Biochemist: The target is a DUF309 domain-containing protein from Cyanophyceae, possibly just one domain of it, and the binder is a 79-residue minibinder.

Target: MRSLTKTEEYMALDLNSIQFLEAIAQFNKQEFYTCHDLLEAIWMDAYYPEKTFYQGLLQIAVGLYHLGNSNYKGSMILLGEGIGRLRDFQPEYKGVNVSQLIQDSAELLSKIQKSGKGELESKILKLPEIVYISSDEEP

Starting binder: MKQKVKDFLALPSRLFEAELADDDKSIEEKEKAFKKSIEYAEAVLKKKFGEEFSNFLSPFADFVKKNRALLDKKLKEQQ

Here is the predicted structure of the unmutated complex.
Amino acid sequence: MRSLTKTEEYMALDLNSIQFLEAIAQFNKQEFYTCHDLLEAIWMDAYYPEKTFYQGLLQIAVGLYHLGNSNYKGSMILLGEGIGRLRDFQPEYKGVNVSQLIQDSAELLSKIQKSGKGELESKILKLPEIVYISSDEEP
Amino acid sequence: MKQKVKDFLALPSRLFEAELADDDKSIEEKEKAFKKSIEYAEAVLKKKFGEEFSNFLSPFADFVKKNRALLDKKLKEQQ
Repeated sequence: MRSLTKTEEYMALDLNSIQFLEAIAQFNKQEFYTCHDLLEAIWMDAYYPEKTFYQGLLQIAVGLYHLGNSNYKGSMILLGEGIGRLRDFQPEYKGVNVSQLIQDSAELLSKIQKSGKGELESKILKLPEIVYISSDEEP
Repeated sequence: MKQKVKDFLALPSRLFEAELADDDKSIEEKEKAFKKSIEYAEAVLKKKFGEEFSNFLSPFADFVKKNRALLDKKLKEQQ
């Protein structure tokens, strides 16, 4: 039995794994619509419990998309459920620091809930980022 | 089993509700969002339950009825 080269190992990954890493990159570039498209494709083919995790990430991304379009009510709906969907995947799942994402998303949600529409439109809000940690790279 | 099917439709439901909540979207845009939610829910159920089609007919019909009611309510509020 021979070991796989890096290229053969990459070719053995399913398309969902490749798309997941790209979705994280797009999320962190604040390309939330593209992130949504990538996560939706992964979510469609996923099974539980992974399906719940991908749905949570997807809903946060779409919530941030709506926030950027001044749909504050839609943003709150999606952020709130997205956070709830991620609860059971703490502290870390699929290389993602889930606890930090939940904390940052909940802090943002609180700011949206406490602010009036005019207040939000004049604010610069710091958006959550996904922290990706490869468990294989930690000793 | 019926709860697991409802769980598969939770994402389509929330995406549609977020679209309806956008006060800047027109009636036409919200009607388009309704149609897309039905197509999305159908795609989700077909992907998961293709050979067991009879197992999702009732929850799909319930999804359509719920989203129609939400749309109709929002449209009355916008008139």

What does the site look like?

Structural biologist: It is mostly helical. The target offers nonpolar side chains such as W43, M44, L58 and L78, acids including E40, D45 and E81, and a loop carrying N71, close to K73 and G74. The binder meets it with its first two helices and the loop between them. All structures and binding outcomes here are computed predictions, with no assay behind them.

Biochemist: Take each mutant against the best design so far, beginning with the starting binder. How does Y40Q affect recognition of the target?

Structural biologist: Predicted recognition suffers. The binder's Y40, in helix 2, hydrogen-bonds to the target's E40 and rests against M44. Glutamine makes no lasting contact, probably because it lacks the ring's reach and surface. Tyrosine stays.

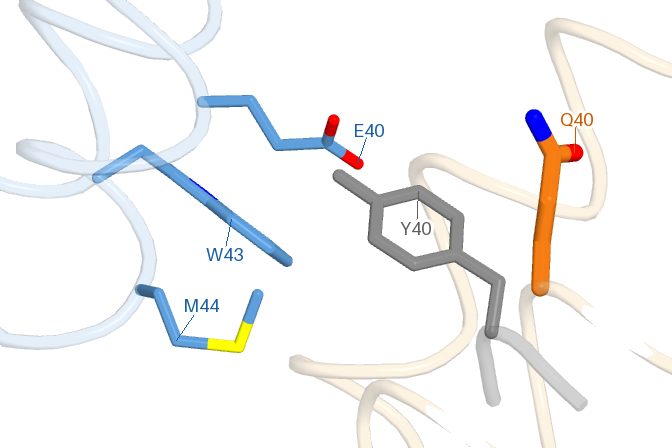
Y40Q beside the target's E40, W43 and M44, with the old side chain gray, the new one orange and target residues blue. In every panel, a dashed line is a polar contact in that particular model; the description keeps to bonds found in a majority of the models.

Biochemist: Does K36A leave binding unchanged?

Structural biologist: Yes, the prediction is about the same. Neither lysine nor alanine at this helix 2 position engages the target, and the mutation is not kept.

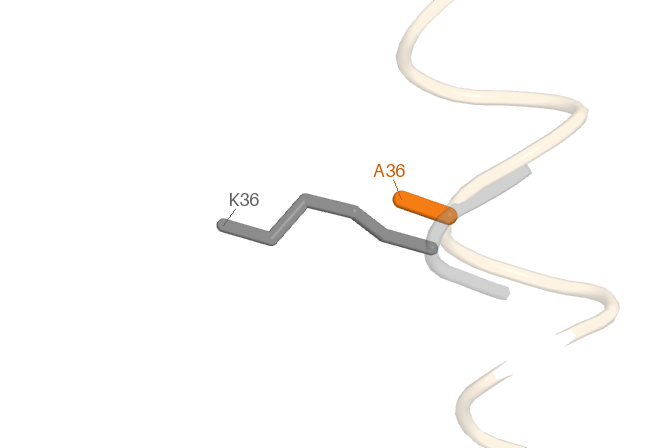
K36A, with no target residue near enough to draw.

Biochemist: Would you call L15K affinity-enhancing, affinity-reducing or neutral?

Structural biologist: Affinity-enhancing, as modelled. Leucine, in helix 1, lies against the target's V62. Lysine gives that up for a salt bridge with the target's E40 and a hydrogen bond to H36. Its long chain seems to bring a positive charge within reach of polar partners that leucine cannot use. This becomes the best design so far.

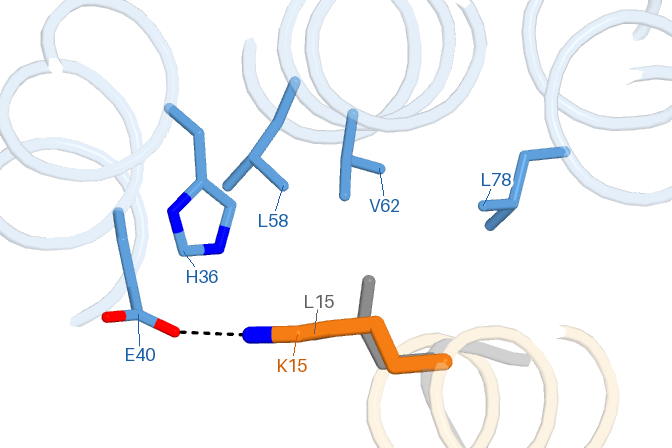
L15K among the target's H36, E40, L58, V62 and L78.

Biochemist: Does the P12H/K66Q mutant show enhanced affinity over that design?

Structural biologist: Yes, predicted affinity is enhanced, and both mutations are carried forward. Neither position holds a contact with the target, before or after. Elsewhere, the binder's K4 gains a salt bridge to the target's D45 and its D7 settles against W43 and K51, while the binder's F8 and K15 lose some packing. Removing a proline may regularise helix 1, but K66Q changes helix 3 at the same time, so neither can take the credit.

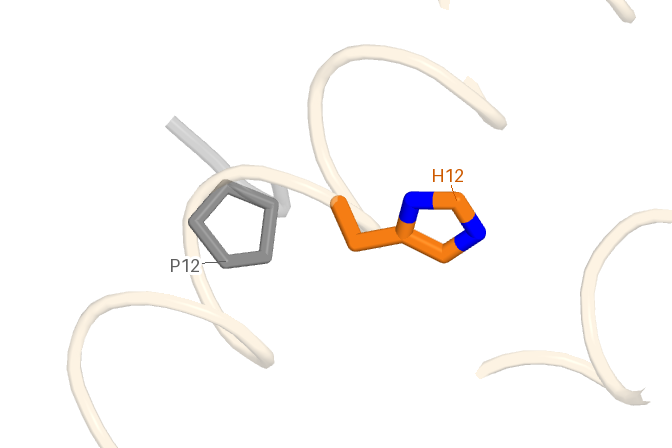
P12H, with no target residue close enough to show.

Biochemist: Help me understand what A18R does to recognition.

Structural biologist: Predicted recognition suffers badly, and the mutant has no reliable bound arrangement. The binder's A18, in helix 1, nestles against the target's G74 and L78 while its backbone hydrogen-bonds to N71. I infer that a space suited to a methyl group cannot take arginine. Alanine stays.

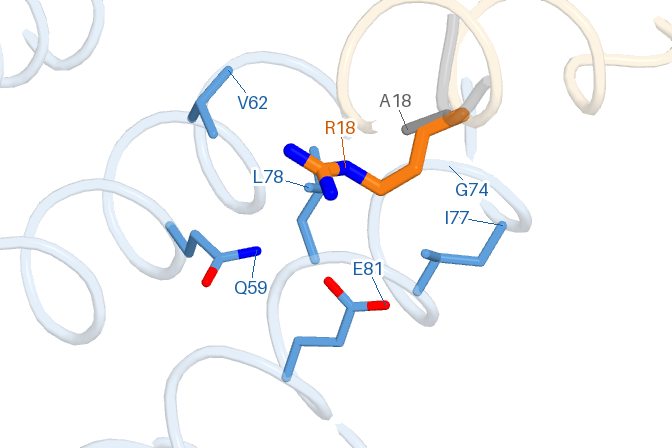
A18R laid onto the earlier design's pose, near the target's V62, G74, I77, L78 and E81.

Biochemist: Is binding unchanged by D22Q?

Structural biologist: Yes, essentially, in the prediction. This binder loop residue touches the target's N71 and hydrogen-bonds to it through the backbone. Glutamine preserves both and adds a hydrogen bond to the backbone of the target's N69, without evident benefit. Aspartate is retained.

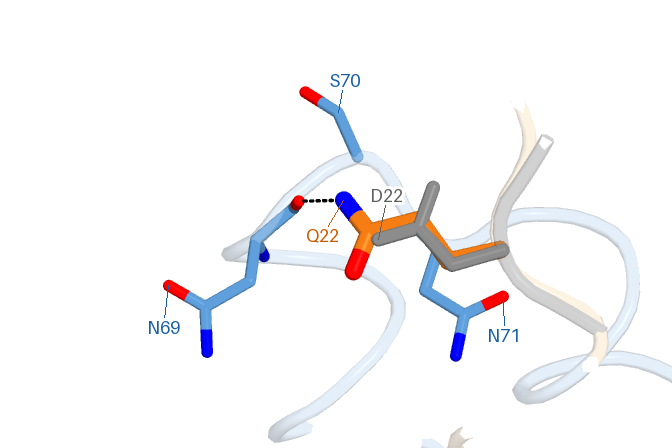
D22Q next to the target's N69, S70 and N71.

Biochemist: How would you categorise R14K?

Structural biologist: As predicted to be affinity-neutral. Arginine, in helix 1, forms a salt bridge with the target's E81, and lysine, also long and positive, does the same. The design keeps R14.

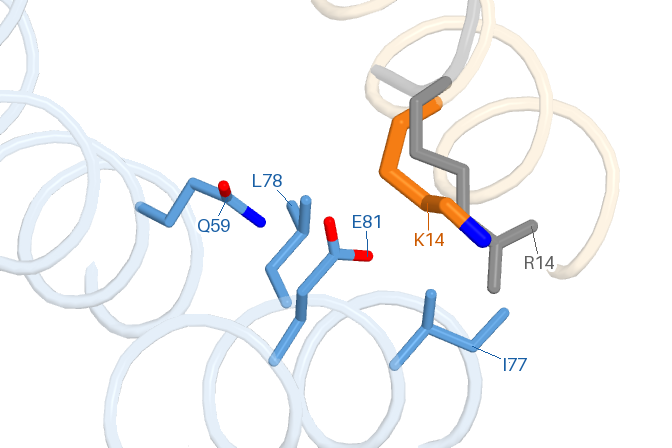
R14K with the target's Q59, I77, L78 and E81.

Biochemist: Does R14I improve affinity?

Structural biologist: No, computed affinity is comparable. Isoleucine loses the salt bridge and only grazes the target's E81 and neighbours such as I77 and L78. The binder's D7 gains a hydrogen bond to the target's Y48, which might compensate, or the bridge may simply contribute little. R14 remains, though its charge looks dispensable.

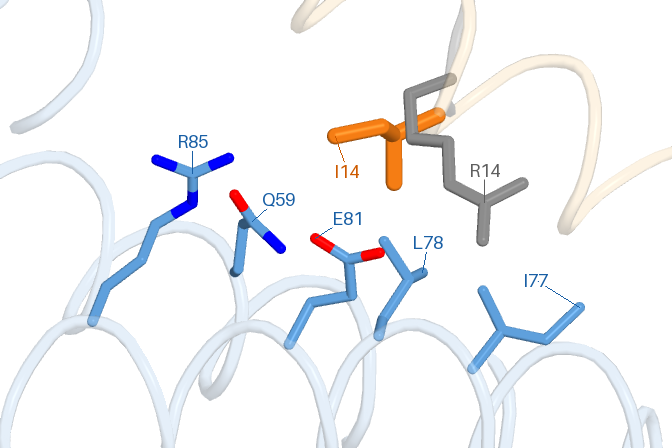
R14I near the target's Q59, I77, L78, E81 and R85.

Biochemist: What happens to recognition with V44A?

Structural biologist: It is predicted to suffer, so valine stays. In this design the binder's V44, in helix 2, only brushes the target's M44. Alanine loses even that, although the binder's H12 gains a hydrogen bond to the target's E40. So light a contact hardly explains the drop; valine may also support the binder's own packing.

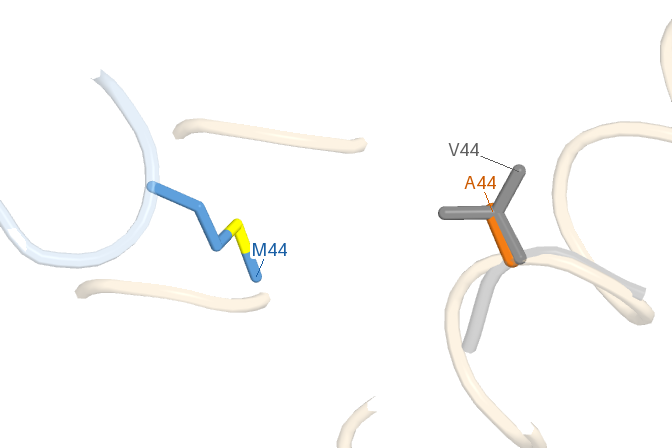
V44A opposite the target's M44.

Biochemist: Does D22N leave binding where it is?

Structural biologist: Yes, modelled binding holds level. Asparagine is similar in size to aspartate and keeps the packing and backbone hydrogen bond with the target's N71, so the negative charge seems unnecessary. The mutation is not adopted.

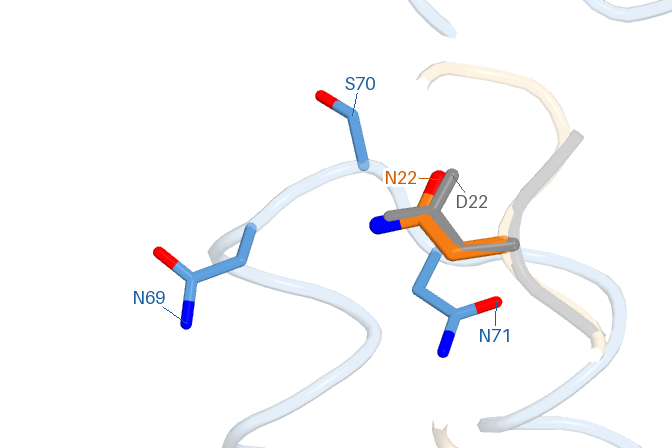
D22N alongside the target's N69, S70 and N71.

Biochemist: And D22F: enhancing, reducing or neutral?

Structural biologist: Neutral, by prediction. The ring spreads over the target's N69, S70 and N71, and the backbone hydrogen bond survives. Such different side chains behaving alike suggests that the main chain is what counts here. D22 stays.

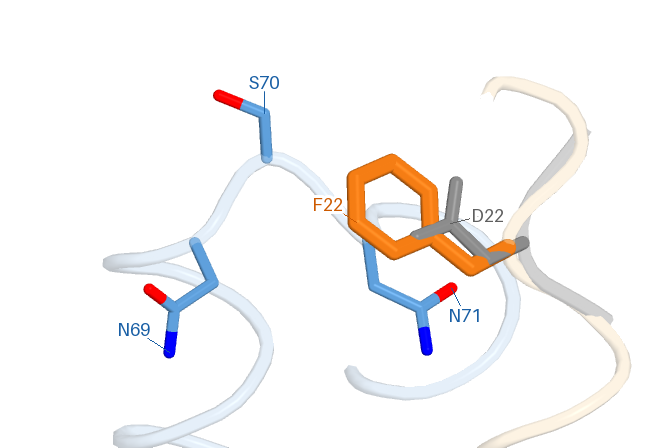
D22F against the target's N69, S70 and N71.

Biochemist: Does K30L have higher affinity than the best design so far?

Structural biologist: Yes, it is predicted to, and it becomes the new best. Neither residue at this helix 2 position has a stable contact with the target, but the binder's E19 gains a backbone hydrogen bond to the target's N71. Leucine might steady the binder's fold and so position the end of helix 1, though the contacts do not establish that.

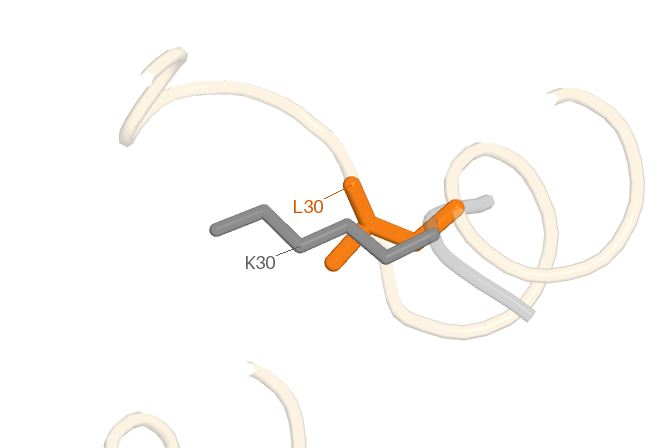
K30L, with no target residue within drawing distance.

Biochemist: How does D24W affect recognition?

Structural biologist: Predicted recognition looks much the same. This loop aspartate pairs with the target's K117 but also sits near the like-charged E121. Tryptophan engages neither, and the binder's D23 loses its salt bridge to the target's K73. Lost attraction and relieved repulsion may roughly cancel. D24 is kept.

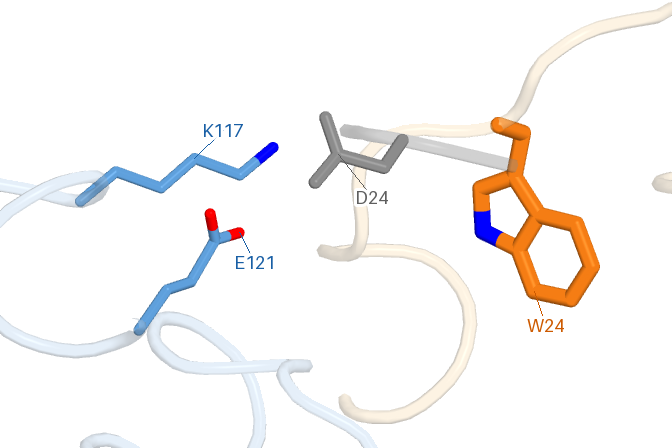
D24W near the target's K117 and E121.

Biochemist: Does K48V leave binding unchanged?

Structural biologist: No, predicted binding goes down. The binder's K48, in helix 2, now lies along the target's M44 and forms a salt bridge with D45. Valine still touches M44 but cannot pair with the acid, and the binder's E19 loses its bond to the target's N71. Lysine's reach and charge appear useful, and it stays.

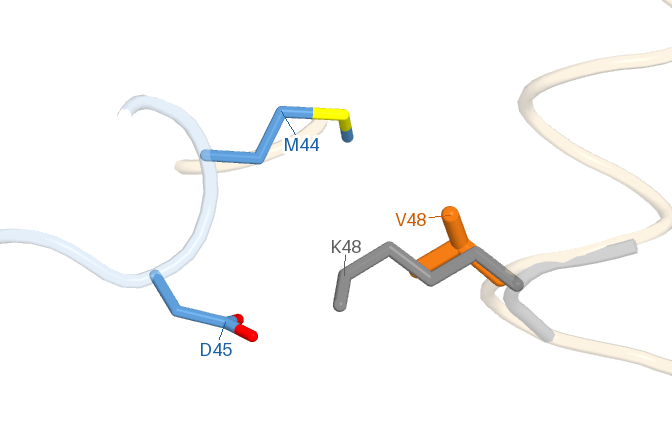
K48V beside the target's M44 and D45.

Biochemist: Which category does A21D fall into?

Structural biologist: Affinity-reducing, as computed, so it is dropped. Alanine, at the end of helix 1, leans on the target's K73. Aspartate does too, without forming a salt bridge, and the binder's D22 loses its backbone bond to the target's N71. Aspartate is a poor helix former and may disturb this turn.

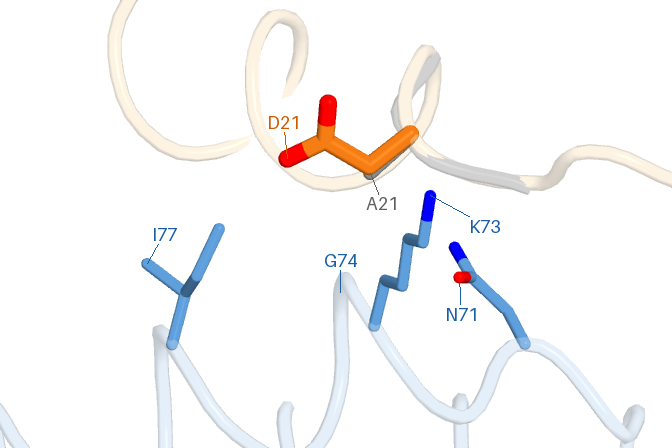
A21D with the target's N71, K73, G74 and I77.

Biochemist: Does A21G enhance affinity?

Structural biologist: No, predicted affinity is diminished. Without the methyl group, the residue only skims the target's N71, K73 and G74, and the binder's D23 stops packing against K73. Glycine's flexibility may also loosen the helix end. Alanine remains.

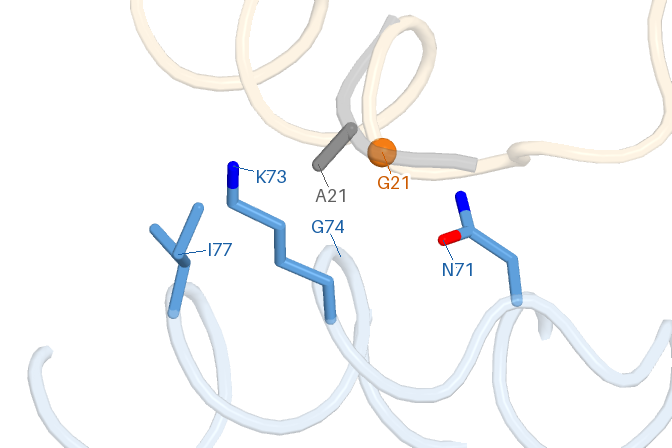
A21G facing the target's N71, K73, G74 and I77.

Biochemist: What does A21E do to recognition?

Structural biologist: It looks essentially the same in the prediction, and A21 is kept. Glutamate rests on the target's K73 as alanine does, so negative charge alone cannot explain the aspartate result. Alanine and glutamate both favour helices, whereas aspartate and glycine do not, which could account for the pattern.

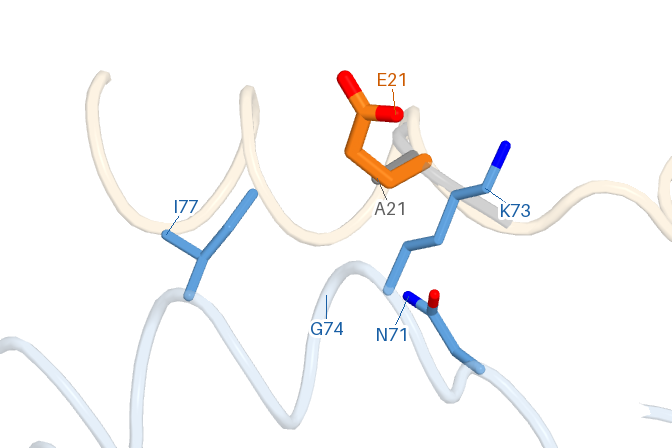
A21E close to the target's N71, K73, G74 and I77.

Biochemist: Is binding unaffected by V64S?

Structural biologist: Yes, it is expected to be about the same. Neither residue at this helix 3 position engages the target. The binder's E19 loses its backbone bond to the target's N71, which cautions against treating that bond as decisive. V64 stays.

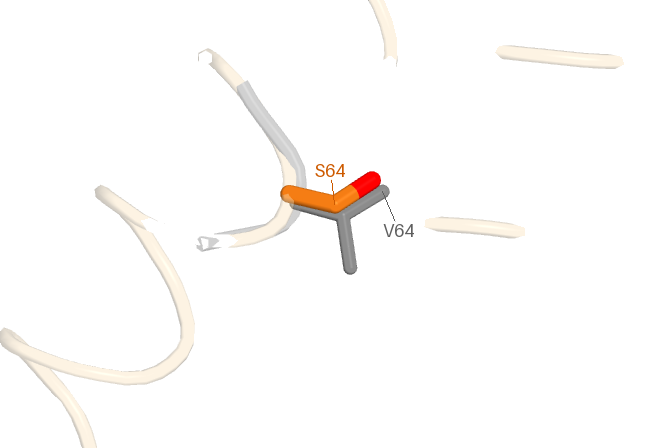
V64S, with no target residue near enough to appear.

Biochemist: Is A18T enhancing, reducing or neutral?

Structural biologist: Affinity-reducing, in the prediction. Threonine keeps the backbone bond to the target's N71 and the contact with L78, but touches I77 in place of G74, and the binder's E19 loses its bond to N71. As with arginine, though less severely, extra bulk seems to prevent a close approach. Alanine is retained.

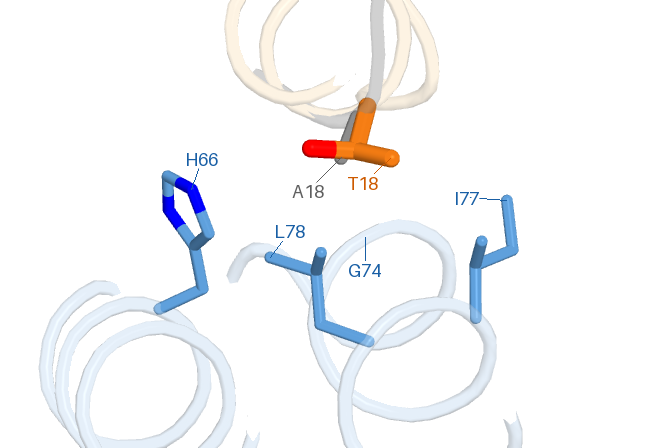
A18T among the target's H66, G74, I77 and L78.

Biochemist: Which design comes out best overall?

Structural biologist: The one carrying P12H/L15K/K30L/K66Q. It is predicted to bind far better than the starting binder, with a confidently modelled interface.

Final binder: MKQKVKDFLALHSRKFEAELADDDKSIEELEKAFKKSIEYAEAVLKKKFGEEFSNFLSPFADFVKQNRALLDKKLKEQQ

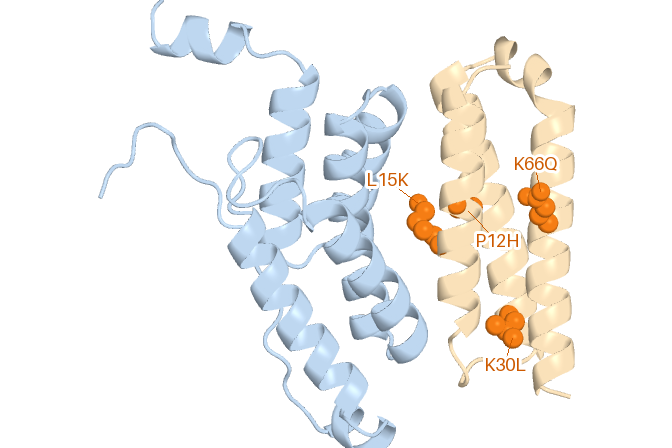
The final complex, with the target pale blue, the binder pale orange and side chains that differ from the start as orange spheres.

Biochemist: So what does this target want from a binder?

Structural biologist: The predictions favour a close-fitting helix 1, with a small alanine at binder position 18 against the target's G74 and L78, and lysine at 15 reaching its H36 and E40. The binder's F8 and L11 cover the nonpolar patch around the target's W43, though neither is tested by mutation. In helix 2, they favour tyrosine at 40, which ends up against the target's Y33 and hydrogen-bonded to D37 and E40, valine over alanine at 44, and lysine at 48 for the target's D45.

Binder position 21 does best with a helix-friendly residue that can lean on the target's K73. Positions 14, 22 and 24 tolerate the replacements tried, with 22 holding the target's N71 through its backbone. Away from the interface, leucine at 30 and the P12H/K66Q pair are favoured, for less certain reasons. The things to avoid are added bulk at 18, glycine or aspartate at 21, and shorter side chains that give up the contacts at 40, 44 or 48.